# Substitutions in a minibinder against glycine cleavage system H protein

The target is a bacterial glycine cleavage system H protein: METYFTKEHEWVKVKEGVAAVGITEYAAHQLGDVTFVELPQVGKQVKQFEVLAAIESVKAASDIYAPVSGKVTQVNEALDDRPEIVNEAAEEAGWIAWIEMGDTSELNGLLTREQYDEYLKGLE

The starting minibinder has 68 residues: SFLTPRERRMAEKRKKILRRLADELEARDGSEEARRMVAMVRRHIERMNNETLRRLEIIAVEMIKAAQ

Predicted starting complex, target first:
């Protein structure tokens, strides 16, 4: 299982052509207490960097962008009931959606963990 | 105003969350203010629009945190 990141603070965990997607712990901390997540519909086709989902907190609202093109095959329905899971475990139980990838070469433009950590240092 | 199917789905999800928050607030905060809010939410939630639901979700989260 390989992990990638975007500059918009999405993480991507890839196994066998399926990408699990969420927001990073950094992004969750910047948002504050999450109050609502608008999940995509299962079956939705997205293109890389299109809006996949949206998230609201006590202080902000943000779009979540698809890190890869493909079809949404699962959504984290627990977030419909407990959106605060994103704060509790952003990079684990707080996942947003799974995308069955149409083009795995799209991962080549994403950040590795080391590159993402370096990117975060530049924001401080 | 007339809600799109997306707006209806969002409203139903917001109501589900707000009902859970009202239950949690009732359990954690015994104040008269909390009891009034919980009662008002339960009485009116089915007719609340998305904007009202969003504002009440924020208030409920903040009240729950303050009660901890």
């Amino acid at each position: 299982m390989e992990t990638y990141f975007t500059k918009e603070h999405e993480w991507v965990k890839v196994k066998e052509g399926v990408a699990a997607v969420g927001i990073t712990e950094y992004a969750a901390h910047q948002l504050g207490d999450v109050t609502f997540v608008e999940l995509p519909q299962v079956g939705k086709q997205v293109k890389q960097f299109e809006v996949l989902a949206a998230i609201e907190s006590v202080k902000a609202a943000s779009d979540i962008y698809a890190p890869v093109s493909g079809k949404v095959t699962q959504v984290n329905e627990a977030l419909d009931d407990r959106p605060e899971i994103v704060n509790e475990a952003a990079e684990e139980a707080g996942w947003i959606a799974w995308i069955e990838m149409g083009d795995t070469s799209e991962l080549n433009g994403l950040l590795t963990r080391e590159q993402y950590d370096e990117y975060l240092k530049g924001l401080e | 105003s007339f809600l799109t199917p997306r707006e209806r789905r969002m409203a139903e999800k917001r109501k589900k969350i707000l009902r859970r928050l009202a239950d949690e607030l009732e359990a954690r905060d015994g104040s008269e203010e909390a009891r009034r809010m919980v009662a008002m939410v339960r009485r009116h939630i089915e007719r609340m629009n998305n904007e009202t639901l969003r504002r009440l979700e924020i208030i409920a989260v903040e009240m729950i945190k303050a009660a901890q």

All structures and effects on binding described here are inferred by computation, and none has been measured.

## The contact faces of helices 1 and 3

What happens when the binder takes Lys13Leu and Ile58Met together? Lys13 lies against the target's Phe36 and forms a salt bridge with its Asp80, while Ile58 rests on target Val58. Computed binding goes down sharply, and the candidate cannot be placed reliably on the target. The lost charge pair is a plausible cause, but either substitution could be responsible. The starting design remains the parent, the best design so far, from which the next candidate is made.

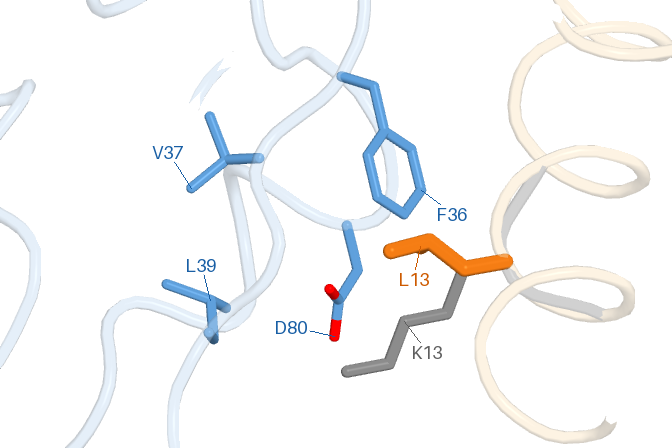
Lys13Leu laid onto the parent's pose near target Phe36 and Asp80, with the old side chain gray, the new one orange and target residues blue. These views use one predicted model apiece and draw its polar contacts as dashes; the text goes by what most predictions agree on, which may be fewer bonds.

How does Arg20Gln fare alone? The binder's Arg20 hydrogen-bonds to the backbone of target Asp81, lies against target Arg82 despite their like charges, and pairs with target Glu84. The substitution is predicted to impair binding severely, and no convincing bound arrangement emerges. Glutamine can still donate hydrogen bonds, so arginine's charge and reach probably matter here.

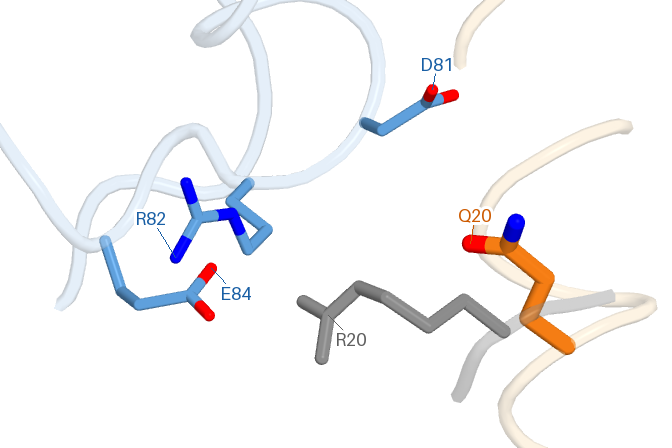
Arg20Gln beside the target's Asp81, Arg82 and Glu84.

What about Arg14Gly with Lys65Phe? In helix 1, Arg14 contacts target Phe36 and makes a salt bridge to target Glu56; in helix 3, Lys65 makes one to target Asp33. The modelled interface deteriorates badly, leaving the binder's position uncertain. Neither replacement can pair with an acid, and glycine may also loosen the helix.

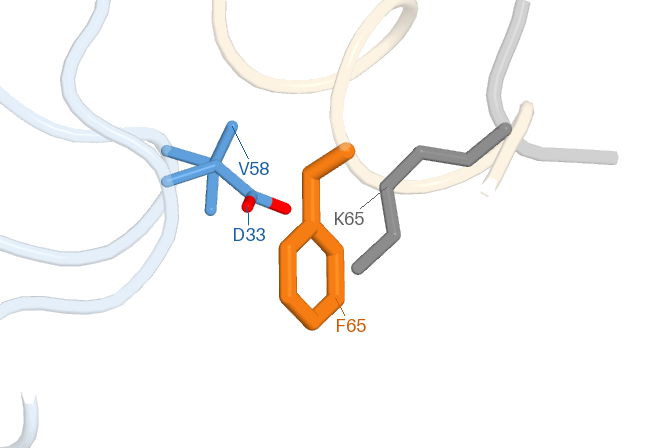
Lys65Phe superimposed on the parent's pose, near target Asp33 and Val58.

How does helix 1 respond to Arg9Ser, Ile17Pro and Arg20Tyr? Arg9 only grazes target Gln41, Ile17 nestles among the target's Phe36, Asp80 and Pro83, and Arg20 engages its Asp81, Arg82 and Glu84. Predicted affinity falls steeply, with no dependable model of the complex. Proline probably disrupts the helix, though losing Arg20 could be enough by itself.

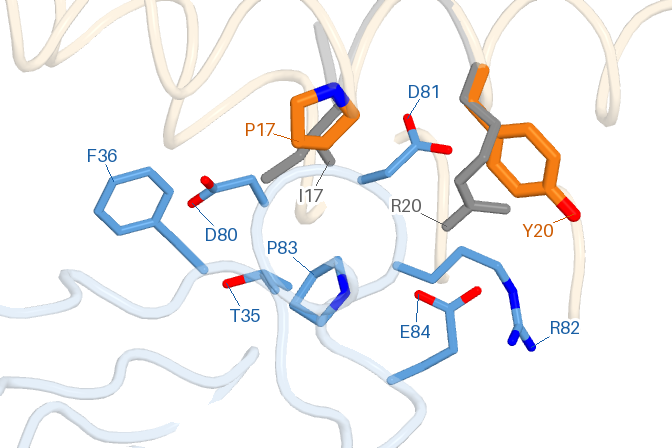
Ile17Pro and Arg20Tyr on the parent's pose, with target Phe36 and Asp80 through Glu84.

## A binder loop and the packing near target Phe36

Does Asn49Asp make a difference? Asn49 sits in a binder loop and has no lasting contact with the target. Computed binding goes up, and this candidate becomes the parent. Asp49 makes no lasting contact either. Elsewhere, binder Arg9 gains a hydrogen bond to target Gln41, and binder Arg54 trades its salt bridge with target Glu56 for simple packing. Aspartate might steady the start of helix 3, but the contacts do not clearly explain the gain.

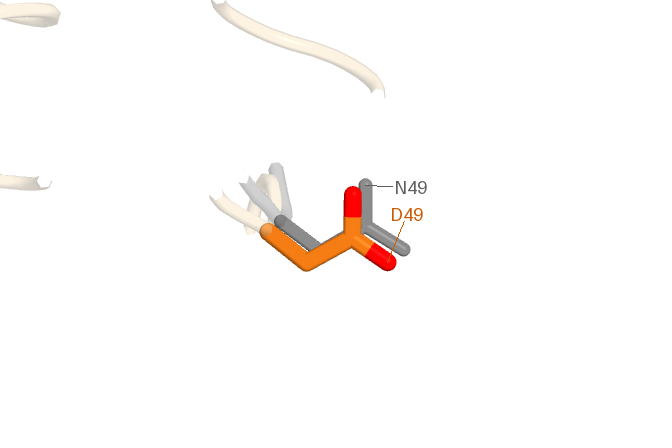
Asn49Asp, with no target residue near enough to be drawn.

What comes of combining Met10Leu and Glu62Ile? Met10, in helix 1, leans on the target's Phe36 and Glu38, and Glu62, in helix 3, just brushes its Val58. The modelled interface improves, so both substitutions are carried forward. Leu10 keeps the same partners, and Ile62 still meets that valine only lightly. The less flexible leucine may settle more readily, or removing a glutamate may suit this acidic target; the pair shares the credit.

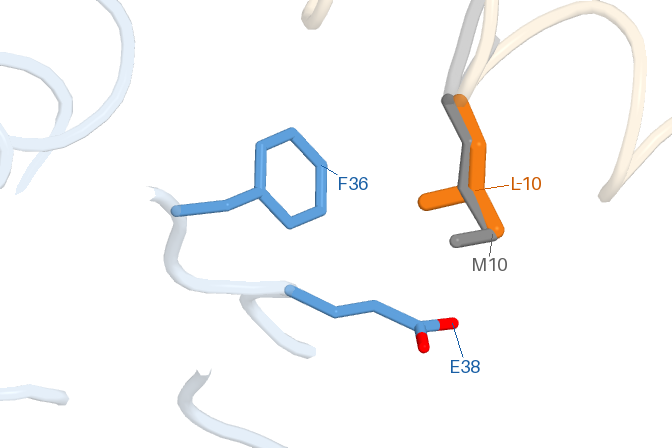
Met10Leu next to target Phe36 and Glu38.

## Around the target's Glu56 and Pro83

What do asparagines bring in Lys16Asn and Arg54Asn? In the current parent, Lys16 forms a salt bridge with target Asp81, and Arg54 lies along target Glu56. The pair is predicted to destabilize the complex greatly. Asn16 has no consistent partner, and Asn54 scarcely reaches the target's Thr35 and Glu56. Short, neutral side chains seem poorly suited to spanning the distance to these acids.

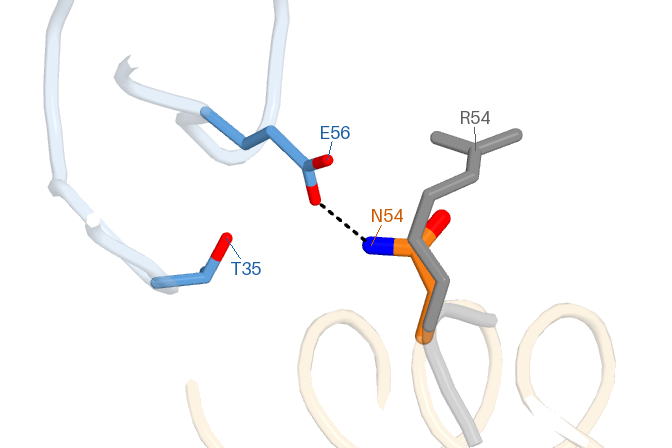
Arg54Asn with the target's Thr35 and Glu56.

How do three conservative substitutions, Arg9Lys, Ile17Val and Glu57Asp, add up? Arg9 now rests against target Gln41, Ile17 contacts the target's Phe36, Asp80 and Pro83, and Glu57 sits near the like-charged target Glu56. Computed binding goes down by a wide margin. Lys9 hydrogen-bonds to the glutamine and Asp57 skims target Thr35, while Val17 keeps only the proline as a partner. Thinner packing at position 17 is a likely contributor, although it is not tested alone.

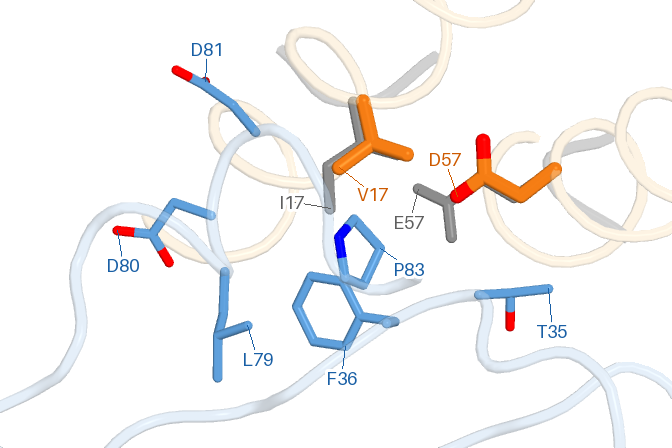
Ile17Val and Glu57Asp among target Thr35, Phe36, Asp80 and Pro83.

What does Arg54Leu do by itself? The parent's Arg54 packs against target Glu56 without a salt bridge. Predicted affinity falls a long way. Leu54 hardly meets the glutamate, much like asparagine before it, which suggests that length and positive charge are useful here even without a close ion pair.

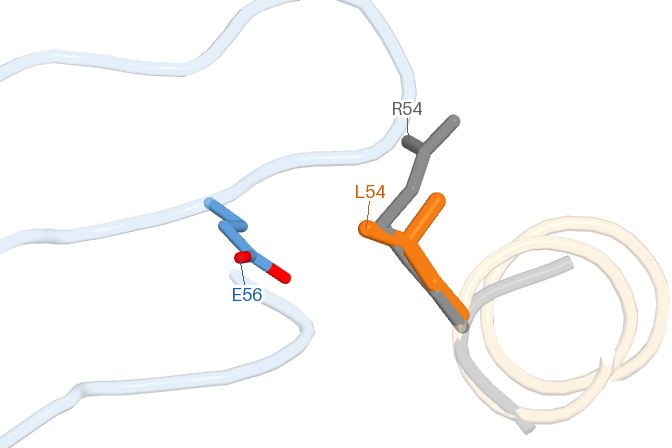
Arg54Leu opposite target Glu56.

Where do Arg20Pro, Glu57Asp and Ile58Leu lead? Arg20 holds the target's Asp81, Arg82 and Glu84, while Glu57 neighbours its Glu56 and Ile58 covers its Val58. This combination is predicted to impair binding heavily, and it yields no trustworthy placement. Proline removes the arginine side chain and a helical backbone hydrogen bond, making it the leading suspect of the three.

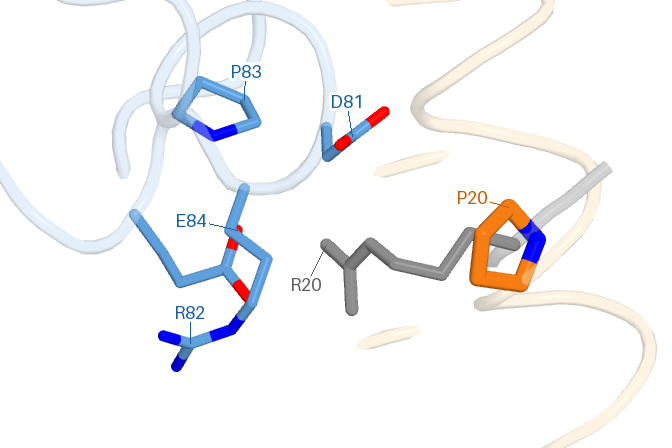
Arg20Pro overlaid on the parent's pose, beside target Asp81 through Glu84.

## From target Val58 and Asp33 across to Glu38

How does helix 3 take Ile58Leu with Lys65Arg? Ile58 sits on target Val58, and Lys65 is paired with target Asp33. The modelled interface deteriorates markedly. Yet Leu58 touches both Thr35 and Val58 on the target, and Arg65 keeps the salt bridge. Binder Lys16 does lose its bridge to target Asp81, but the contacts offer little explanation for so large a drop.

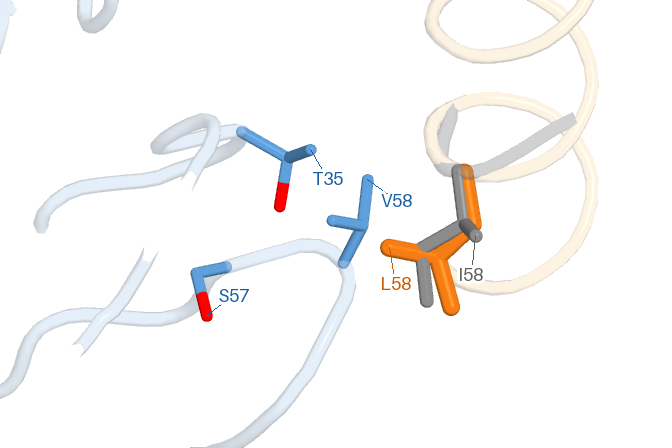
Ile58Leu near the target's Thr35, Ser57 and Val58.

What if two isoleucines change, as Ile17Val and Ile58Leu? The first fits against the target's Phe36, Asp80 and Pro83, the second against its Val58. Computed binding goes down drastically, and the candidate finds no well-defined position. Both sites stay hydrophobic, so exact size or branching appears to matter in at least one of them.

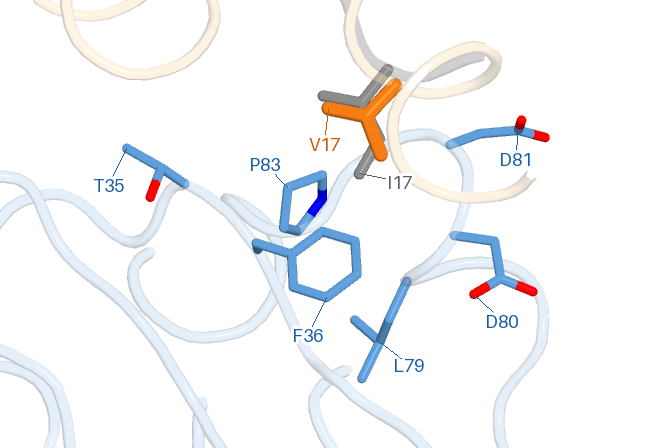
Ile17Val surrounded by target Phe36, Asp80 and Pro83.

What is the effect of Arg6Leu plus Lys65Met? These residues lie near opposite ends of the binder chain, forming salt bridges with target Glu38 and Asp33, respectively. The substitutions are predicted to destabilize the complex severely, leaving the structure too uncertain to assign contacts. Nonpolar side chains cannot replace either charge pair, which probably accounts for the loss.

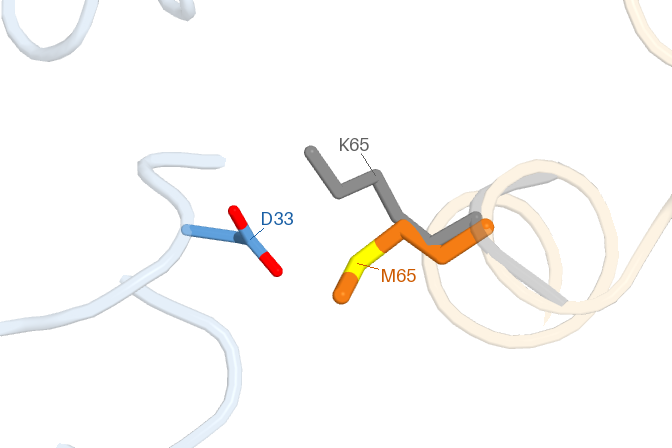
Lys65Met placed on the parent's pose next to target Asp33.

## The rim of the interface and beyond

How do Arg28Ser, Met37Leu and Glu57Asn perform together? Arg28 in helix 1 and Met37 in helix 2 have no regular target partners, whereas Glu57 in helix 3 lies close to target Glu56. Predicted affinity rises, and all three pass into the new parent. Ser28 and Leu37 remain out of contact, and Asn57 lightly meets target Thr35. Binder Glu24 also no longer sits close to target Glu84. Less repulsion between acids is a reasonable explanation, though effects within the binder may contribute.

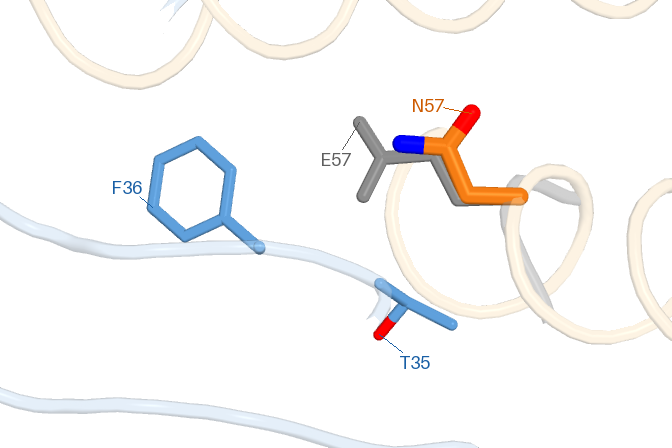
Glu57Asn alongside target Thr35 and Phe36.

What follows from the charge reversal Arg9Asp? In this parent, Arg9 makes only glancing contact with target Gln41. Computed binding is essentially unchanged, and the parent is kept. Asp9 has no persistent partner, suggesting that this position contributes little to the interface.

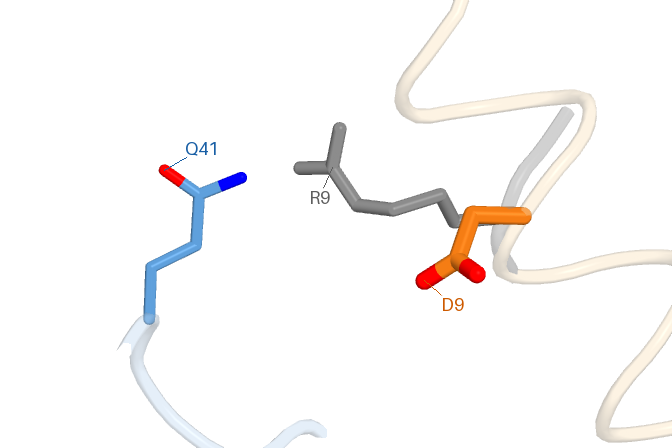
Arg9Asp near the target's Gln41.

## The target's Glu84, Glu56 and Glu38

What happens when three arginines become amides, in Arg9Gln, Arg20Asn and Arg54Asn? Arg9 brushes target Gln41, Arg20 engages the target's Asp81, Arg82 and Glu84, and Arg54 lies against its Glu56. Predicted affinity falls sharply. Asn20 retains only the backbone hydrogen bond to target Asp81, Gln9 and Asn54 make marginal contacts, and binder Glu24 again approaches target Glu84. Since position 9 tolerates even aspartate, the damage probably comes from positions 20 and 54.

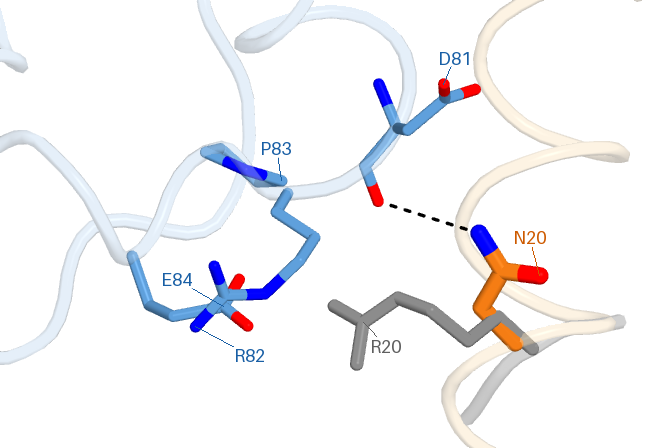
Arg20Asn with target Asp81, Arg82, Pro83 and Glu84.

How does Leu10Glu compare with the parent? Leu10 rests on the target's Phe36 and Glu38. The substitution is predicted to impair binding and is not kept. Glu10 makes only faint contact with that phenylalanine, and binder Arg54 loses its packing against target Glu56. Methionine and leucine both fill this site, so it appears to prefer a nonpolar side chain, and target Glu38 may repel an acid.

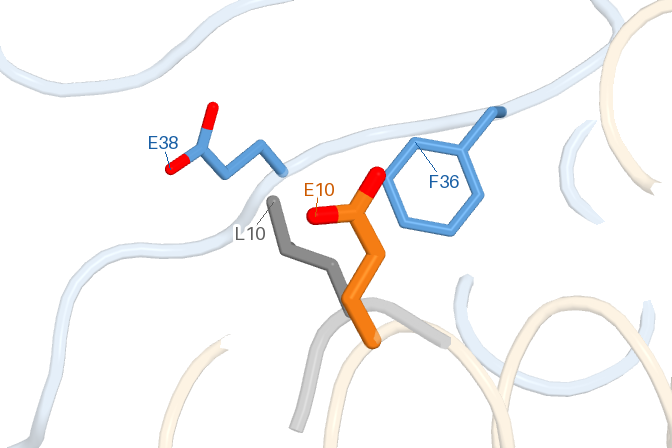
Leu10Glu facing target Phe36 and Glu38.

## The interface as a whole

The best design in the series carries Met10Leu, Arg28Ser, Met37Leu, Asn49Asp, Glu57Asn and Glu62Ile. Its interface is modelled with confidence, and its predicted binding is far better than that of the starting design.

Its sequence is: SFLTPRERRLAEKRKKILRRLADELEASDGSEEARRLVAMVRRHIERMDNETLRRLNIIAVIMIKAAQ

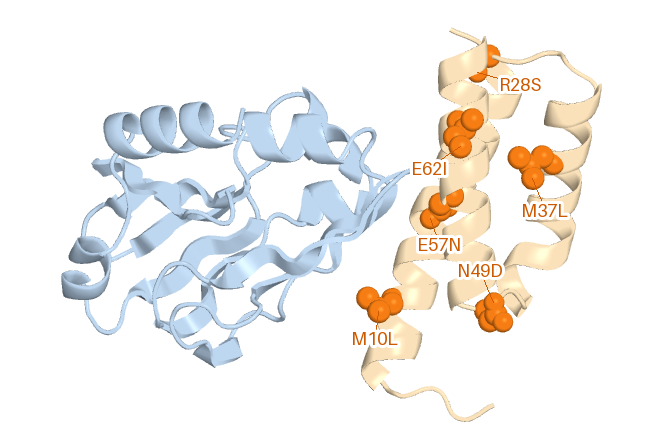
The whole final complex, with the target pale blue, the binder pale orange and side chains that differ from the start as orange spheres.

The predictions favor a binder that combines closely fitted hydrophobic contacts with long, positively charged side chains. On helix 1, Leu10 and Ile17 cover target Phe36, with Ile17 also reaching target Pro83. On helix 3, Ile58, Val61 and, in the final model, Ile62 gather around target Val58. Isoleucine is the best-supported choice at 17 and 58, although its replacements always come with other substitutions.

Around that core, binder Arg6, Lys13, Arg14, Arg20 and Lys65 pair with the target's Glu38, Asp80, Glu56, Glu84 and Asp33, respectively, while binder Lys16 and Arg54 lie against target Asp81 and Glu56. The case for arginine is clearest at 20 and 54, where single substitutions are very costly to computed binding. Binder position 9 appears tolerant, and neutral residues at 57 and 62 belong to favorable combinations.

The models argue against shortening or neutralizing the basic contact residues, putting an acid at binder position 10, and introducing proline or glycine into the contact face of helix 1. Even conservative substitutions at the interface call for care, since they can preserve the local contacts and still lower predicted affinity.